The target was DNA-3-methyladenine glycosylase III from Metallosphaera.

Target sequence: MNELVKLFEGNKEVIRHTGWVITDPKSYEWWDGFDSADKIVISAFLVQLTKWESVKRVIGTLEEHGLAKVDSIAELDLPTLESYFRPINFYRTKARRVLNFAKFVKEMGGLNKVLLLERRPLLLTQEGVGEETADSILLFAGHQPVFPNTEYSRRVLGRVTGQEMKKRDLPNFVYHNVQQDLYLYKILHAGLGAVGKAFCLLTKPKCDRCFLKQVCEYNYR

Starting minibinder sequence: MSKSKKSKSEKIRRILKELLEPELDDDFEDLLEESEDFDEDEIYFRFGNFFEKQAEKNGIDPDENEDVVFELFKEFFKEFIERLKKR

Modelled complex:
């Protein structure tokens, strides 16, 4: 695992072009330079089945109107929030889910009271918050050392290690092979995601361009 | 989910599932072939365009049925990805 972390640290620019910023473990900026937990949380609902660039534009528009804050969103009526979300896929469903989540957060006393590992079961009761979304916002917005179970991470890590990496295998692998550390979890998640997006493609991986090839068991050329 | 919403979901599901049959839709097979060289985000975008066009062609308004269509879209995209893995 140390070799992977060093390779990710040595390839920050490649990783940045996929939307991940390697930086201070207590920074929000890992998430494409975002400066708040609020933006991470809102974008996590919006990005589902939607291009990230469209999500960033919506976040930018919300910011311009002082609405890139969960507390501010909680005060909106649904049609108003829908109008801001209109550029993205499934904007009515996402607006309802974000509004309801914002009201839930307000009832709980703020994001800092909700984005805690012990609150994970409660997060999972919220519409639009599956395990991947919950763990992603806990890690990057809540600074909680939990490793999101994503297809990118499973595919890349499985190919690199030569191990079968089904959904149930990744948590066990991380438990046995990675110290539970905020920085290690963030950089591994970001790095594996970046490699999966840019090089380690589903059917025709670009192994000749992949900066992990020197440590990778897969060796597809 | 109410009984009416489940029945509507099953009807829409049945109509849209036929779009995943290559022998019934040459455009679907073309999409599979084109998708082999792209990352999941690009595949998703292309599949989304195909799915939306086929839904409209079959009289399914995605806006009027958004919750049902959103969940079916997620399911069918996963199935599309699985078919790509097997090629």
């Amino acid at each position: 695992m140390n070799e992977l972390v060093k390779l990710f640290e040595g390839n920050k620019e490649v990783i940045r072009h996929t939307g991940w910023v390697i930086t201070d473990p207590k920074s929000y900026e890992w998430w494409d330079g975002f400066d708040s937990a609020d933006k991470i949380v809102i974008s996590a609902f919006l990005v589902q089945l939607t291009k990230w660039e469209s999500v960033k534009r919506v976040i930018g528009t919300l910011e311009e109107h002082g609405l890139a804050k969960v507390d501010s969103i909680a005060e909106l009526d649904l049609p108003t929030l829908e109008s801001y979300f209109r550029p993205i896929n499934f904007y009515r469903t996402k607006a309802r889910r974000v509004l309801n989540f914002a009201k839930f957060v307000k009832e709980m006393g703020g994001l800092n009271k909700v984005l805690l590992l012990e609150r994970r079961p409660l997060l999972l009761t919220q519409e639009g918050v599956g395990e991947e979304t919950a763990d992603s916002i806990l890690l990057f917005a809540g600074h909680q050392p939990v490793f999101p179970n994503t297809e990118y991470s499973r595919r890349v890590l499985g190919r690199v290690t030569g191990q079968e990496m089904k959904k149930r295998d990744l948590p066990n692998f991380v438990y046995h092979n990675v110290q539970q550390d905020l920085y290690l979890y963030k950089i591994l998640h970001a790095g594996l995601g970046a490699v999966g997006k840019a090089f380690c493609l589903l059917t025709k991986p670009k192994c000749d361009r992949c900066f992990l090839k020197q440590v990778c068991e897969y060796n597809y050329r | 989910m109410s009984k009416s919403k489940k029945s509507k979901s099953e009807k829409i599901r049945r109509i849209l599932k036929e779009l995943l049959e290559p022998e019934l839709d040459d455009d679907f097979e073309d999409l599979l072939e084109e998708s082999e060289d792209f990352d999941e985000d690009e595949i998703y975008f292309r599949f989304g365009n195909f799915f939306e066009k086929q839904a409209e062609k079959n009289g399914i308004d995605p806006d009027e049925n958004e919750d049902v269509v959103f969940e079916l879209f997620k399911e069918f995209f996963k199935e599309f990805i699985e078919r790509l893995k097997k090629r």

All structures and outcomes were computed predictions, and none was confirmed by experiment.

The first candidate carried Asp39Asn, at a binder loop residue that rested against target Lys197. Predicted affinity went up, and the candidate became the parent. Asn39 kept that contact and added a hydrogen bond to the lysine's backbone, while binder Asp41 engaged target Tyr152 and binder Glu42 lost its salt bridge to target Lys51. An amide can donate a hydrogen bond where a carboxylate cannot, which may explain the gain.

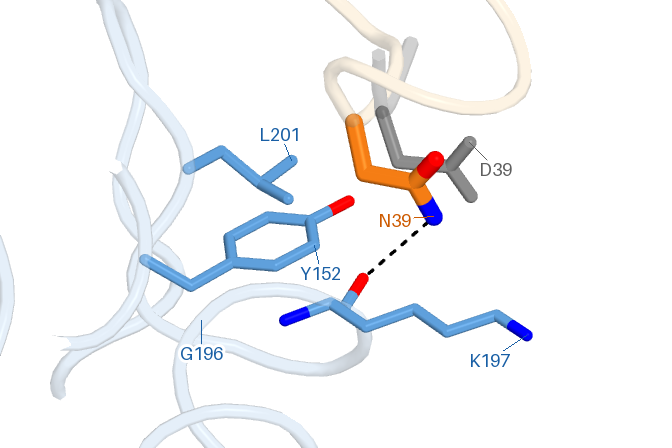
Asp39Asn, with the old side chain in gray, the new one in orange, and target Tyr152, Gly196, Lys197 and Leu201 in blue. Dashes in these pictures mark polar contacts in a single prediction; only those that persist from model to model count as bonds in the text.

Glu40Ile replaced a glutamate in the binder's third helix that touched target Tyr152 and formed a salt bridge with Arg155, close to the like-charged Glu151. The variant showed reduced predicted binding and was set aside. Ile40 lay against target Glu151 and Tyr152, but the salt bridge and the hydrogen bond from binder Asn39 were gone. Nonpolar contact apparently could not replace the charge pair.

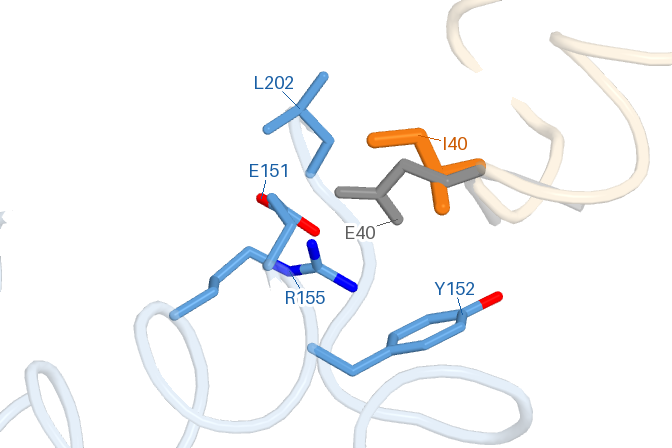
Glu40Ile beside target Glu151, Tyr152 and Arg155.

Glu40Ile was then combined with Val69Met and Phe73His, at fourth-helix positions touching target Phe90 and Leu49, respectively. By prediction, this binder probably held the target less tightly than the parent. Met69 and His73 kept their predecessors' partners, whereas Ile40 again lacked the bridge to target Arg155, a loss that could account for the result.

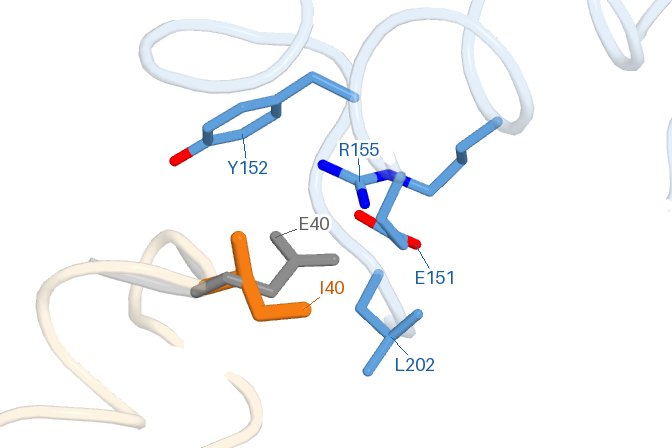
Glu40Ile in the triple variant, with target Glu151, Tyr152 and Arg155.

Glu66Asp and Phe73Tyr both altered the fourth helix, where Glu66 touched target Phe90 and hydrogen-bonded to Arg92 and Thr93, and Phe73 met target Leu49. Predicted affinity was roughly at parity, and the parent was retained. Both new residues reproduced the old contacts, suggesting room for a shorter acid and an added hydroxyl.

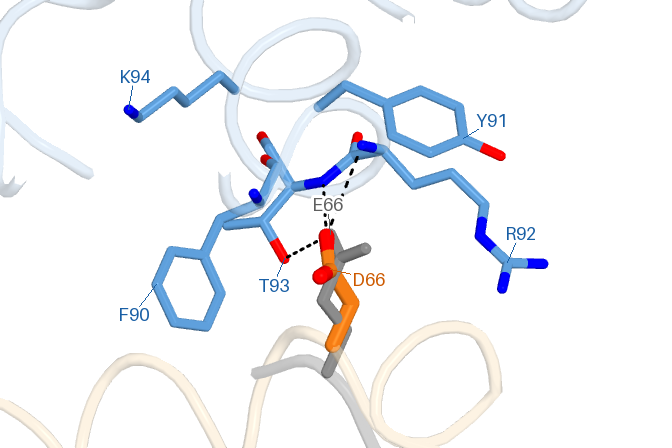
Glu66Asp beside target Phe90, Arg92 and Thr93.

Asn39Glu and Glu40Phe changed the neighbors that engaged the target's Lys197 backbone and Arg155 side chain. Computed affinity fell sharply. Glu39 hydrogen-bonded to target Tyr152, and Phe40 leaned on target Glu151 and Tyr152, but both earlier polar links disappeared. Their joint loss was a plausible cause, although the substitutions were not separated.

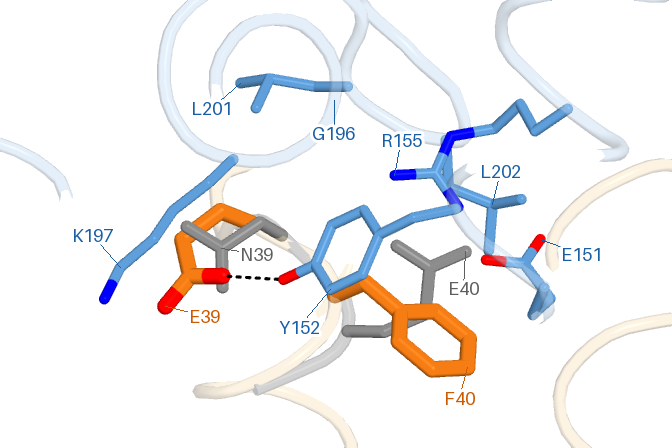
Asn39Glu and Glu40Phe among target Glu151, Tyr152, Arg155 and Lys197.

Phe45Leu exchanged a third-helix ring that lay against target Lys51. The variant showed essentially unchanged binding in the prediction and was not kept. Leu45 touched target Thr50 as well as Lys51, so this contact did not seem to require an aromatic side chain.

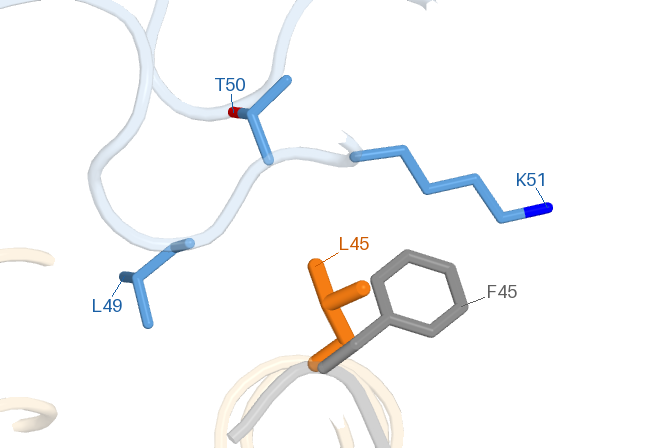
Phe45Leu with target Leu49, Thr50 and Lys51.

The next candidate combined Asp37Glu, Asp41Tyr and Leu84Trp. In the parent, Asp37 paired with target Lys204, Asp41 engaged target Tyr152, and Leu84 touched target Leu202 and Thr203. The substitutions were predicted to leave the binder much less tightly bound. The pose shifted, with Glu37 pairing with target Lys206, Tyr41 reaching target Thr50, Lys51 and Trp52, and Trp84 retaining only target Thr203. Binder Asn39 also left target Lys197. The added aromatic bulk may have been incompatible with the original placement.

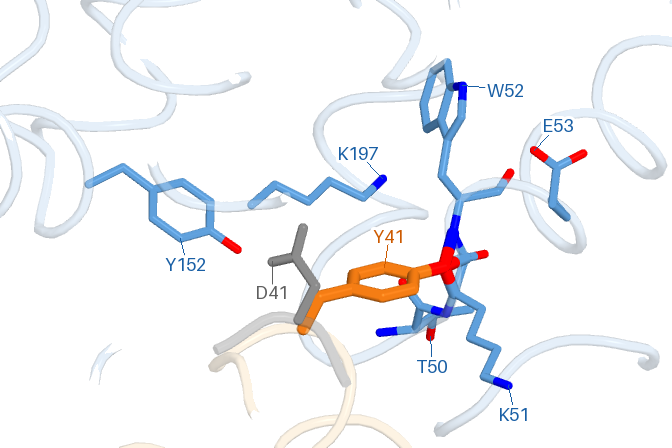
Asp41Tyr with target Thr50, Lys51, Trp52 and Tyr152.

Phe38Tyr, Asp63Glu and Leu84Ala altered a loop residue that grazed target Leu201, a loop acid paired with target Arg92, and the leucine on target Leu202 and Thr203. The result was a loss of predicted affinity. Tyr38 remained peripheral, Glu63 lost the salt bridge, and Ala84 reached only target Leu202. Binder Asp37 also parted from target Lys204. Weaker charge pairing, thinner packing or both could have been responsible.

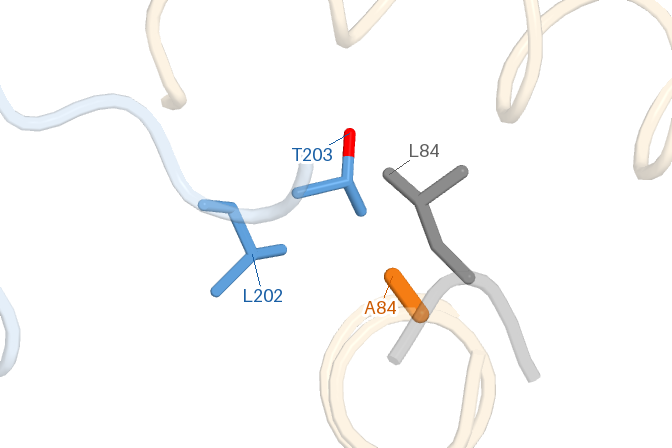
Leu84Ala beside target Leu202 and Thr203.

Asp67Asn was paired with Leu84Tyr. Binder Asp67 hydrogen-bonded to target Thr93 and formed a salt bridge with Arg96, while binder Leu84 met target Leu202 and Thr203 from the other end of the fourth helix. Predicted affinity dropped steeply. The binder could not be placed reliably, so no new contacts were available to explain the result. Removal of the charge and crowding by tyrosine were both possibilities.

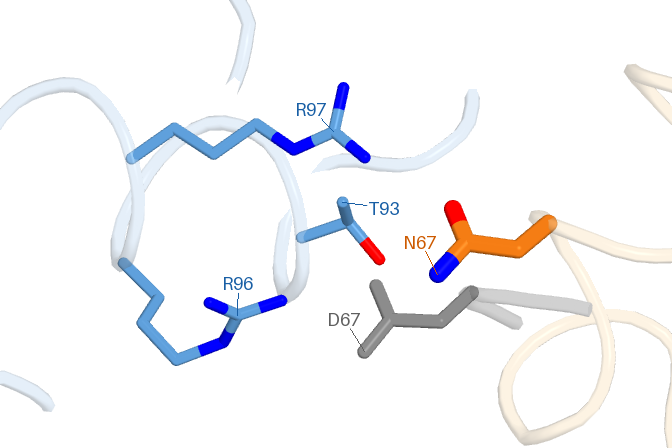
Asp67Asn, with the variant laid onto the parent's pose, near target Thr93, Arg96 and Arg97.

Glu36Asp, Asn39Glu and Leu84Glu affected residues that contacted, in turn, target Thr203 and Lys204, Lys197, and Leu202 and Thr203. The variant showed greatly reduced binding in the model. Asp36 kept the salt bridge to target Lys204 but lost its backbone hydrogen bond to Thr203, Glu39 made no bond to the target's Lys197 backbone, and Glu84 placed a charge against target Leu202. The missing hydrogen bonds and the acid on a nonpolar surface may each have contributed.

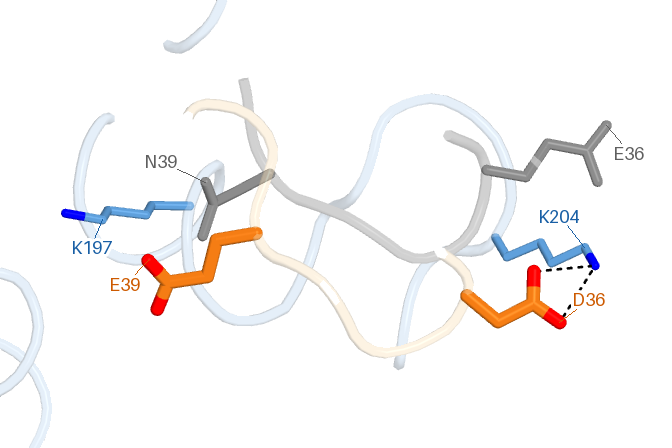
Asn39Glu and Glu36Asp near target Lys197 and Lys204, with the parent laid onto the new pose.

Glu40Phe and Phe73Leu replaced the binder's partners for target Arg155 and Leu49. In the prediction, the pair probably left the binder holding on far more loosely. Leu73 touched target Leu49 and Phe90, while Phe40 lay on target Glu151 and Tyr152 without a salt bridge, and binder Asn39 lost its hydrogen bond. As with the other replacements of Glu40, removal of the acid seemed the likeliest cause.

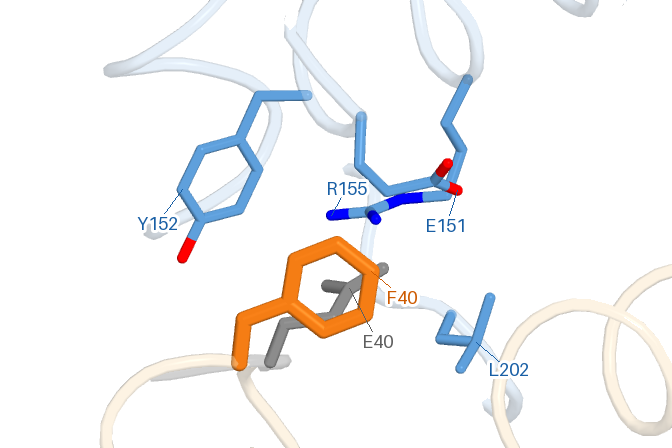
Glu40Phe beside target Glu151, Tyr152 and Arg155.

Tyr44Met and Phe70Met replaced a third-helix ring on target Gln48 and Leu49 and a fourth-helix ring among target Leu49, Phe90, Thr93 and Arg97. This variant gave a gain in predicted affinity and became the parent. Met44 touched target Leu49 and Thr50, and Met70 added target Lys94 to the existing contacts. Flexible nonpolar chains may have fitted this surface more easily, although neither substitution was tested alone.

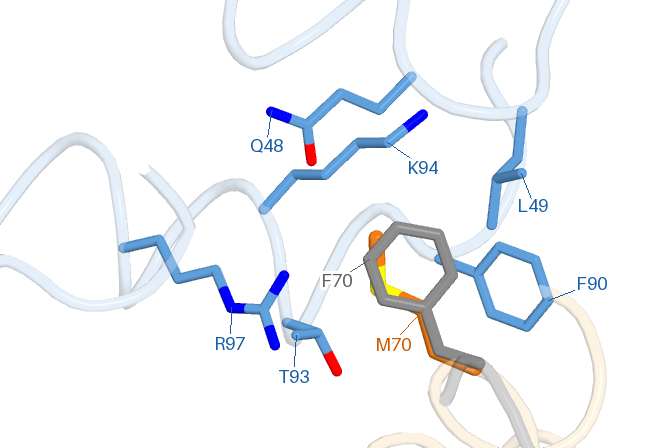
Phe70Met among target Leu49, Phe90, Thr93, Lys94 and Arg97.

Asp41Glu lengthened a third-helix residue whose backbone hydrogen-bonded to target Tyr152. Computed affinity stayed about level, and the parent stood. Glu41 reached target Lys51, the Trp52 backbone and Lys197, with which it formed a salt bridge, but binder positions 40 and 41 lost their backbone bonds to target Tyr152. The gains and losses appeared to cancel.

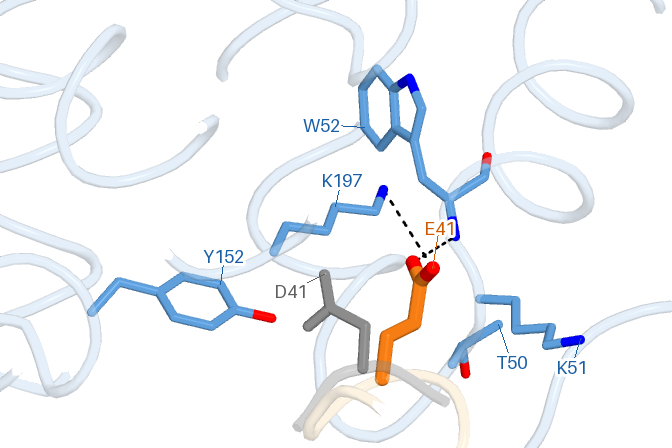
Asp41Glu with target Lys51, Trp52, Tyr152 and Lys197.

Met44Gln, Glu66Gln and Phe73Gln were introduced together. Met44 had touched target Leu49 and Thr50, Glu66 had hydrogen-bonded to target Arg92 and Thr93, and Phe73 had rested on target Leu49 and Phe90. The variant showed improved predicted binding and was carried forward as the parent. Gln44 stayed on target Leu49, and Gln73 kept the ring's partners. Gln66 gave up a bond to the target's Thr93 side chain but bonded along the backbone of Tyr91, Arg92 and Thr93. New hydrogen bonds also joined the backbone of binder Asp67 to target Thr93, and binder Lys74 to target Gln48. This wider polar network may have helped, but no single glutamine could be credited.

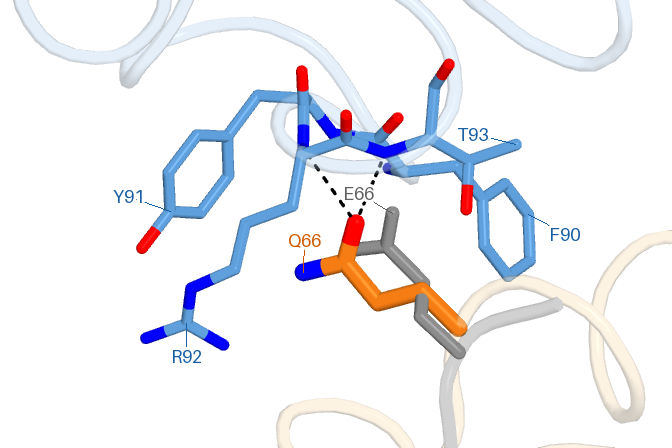
Glu66Gln beside target Phe90, Tyr91, Arg92 and Thr93.

Phe45Trp, Gln66Ile and Gln73Val changed the ring on target Lys51, the amide bonded to the target backbone from Tyr91 to Thr93, and the amide on target Leu49 and Phe90. The modelled binder was likely to be less tightly bound. Trp45 added target Thr50, but Ile66 retained only target Phe90 and Val73 only target Leu49. Binder Asp63 and Asp67 also lost hydrogen bonds. An isoleucine side chain cannot hydrogen-bond, which plausibly disrupted the local network.

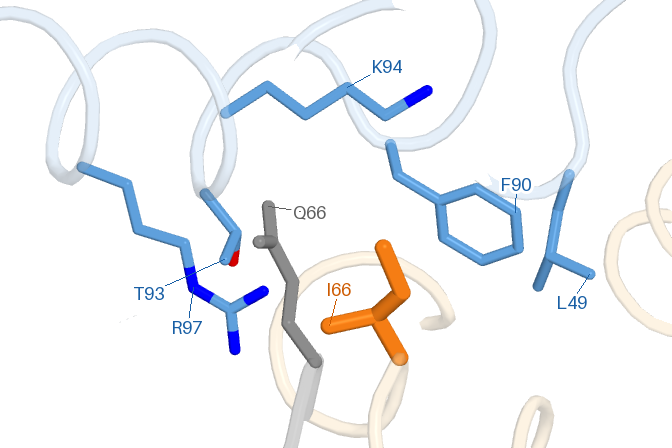
Gln66Ile near target Phe90, Thr93 and Lys94, with the parent laid onto the new pose.

Asp37Glu, Met70Phe and Ile81Leu altered the acid paired with target Lys204, the methionine among target Leu49, Phe90, Thr93 and Lys94, and an isoleucine on target Leu202. Predicted affinity was near parity, and the substitutions were not adopted. Glu37 kept the salt bridge and Phe70 added target Gln48 and Arg97, whereas Leu81 only brushed target Leu202 and binder Lys74 lost its bond to target Gln48. These effects may have offset one another, leaving no clear preference for methionine over phenylalanine.

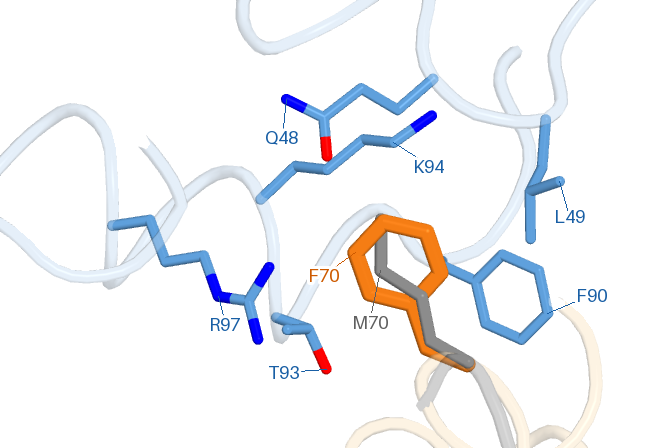
Met70Phe among target Gln48, Leu49, Phe90, Thr93 and Arg97.

The best design overall carried Asp39Asn, Tyr44Gln, Glu66Gln, Phe70Met and Phe73Gln. It was predicted to bind far better than the starting design, through a confidently modelled interface.

Final sequence: MSKSKKSKSEKIRRILKELLEPELDDDFEDLLEESEDFNEDEIQFRFGNFFEKQAEKNGIDPDENQDVVMELQKEFFKEFIERLKKR

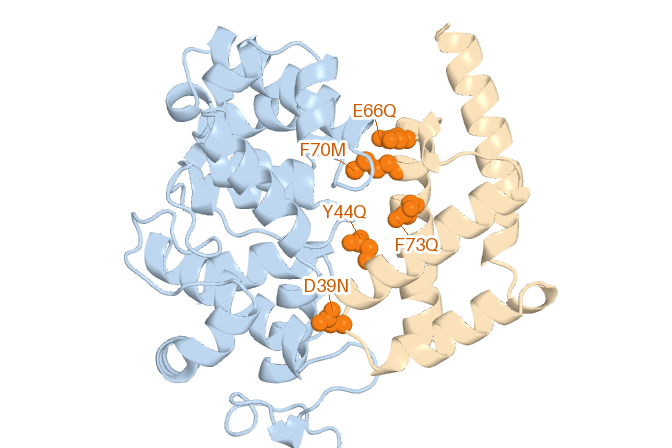
The final complex, with the target in pale blue, the binder in pale orange and the side chains that differ from the start as orange spheres.

Taken together, the predictions favored a binder that met this target's basic side chains with acids and its exposed backbone with amides. The firmest evidence, from single substitutions, supported binder Glu40 opposite target Arg155 and binder Asn39 at the backbone of target Lys197. Combined substitutions were consistent with a hydrogen-bonding residue such as glutamine at binder position 66, and with acids at 36 and 37 for target Lys204, at 63 for target Arg92 and at 67 for target Arg96. The target surface around Leu49 and Phe90 accepted methionine or phenylalanine at binder position 70, flanked by glutamines at 44 and 73, while target Leu202 appeared suited to medium-sized aliphatic residues at 81 and 84. Leucine at 45 and glutamate at 41 were tolerated. The predictions disfavored hydrophobic residues at binder position 40 and, on the weaker evidence of combinations, glutamate at 39, tyrosine at 41, isoleucine at 66, loss of the charge at 67, and very small, charged or aromatic replacements for Leu84.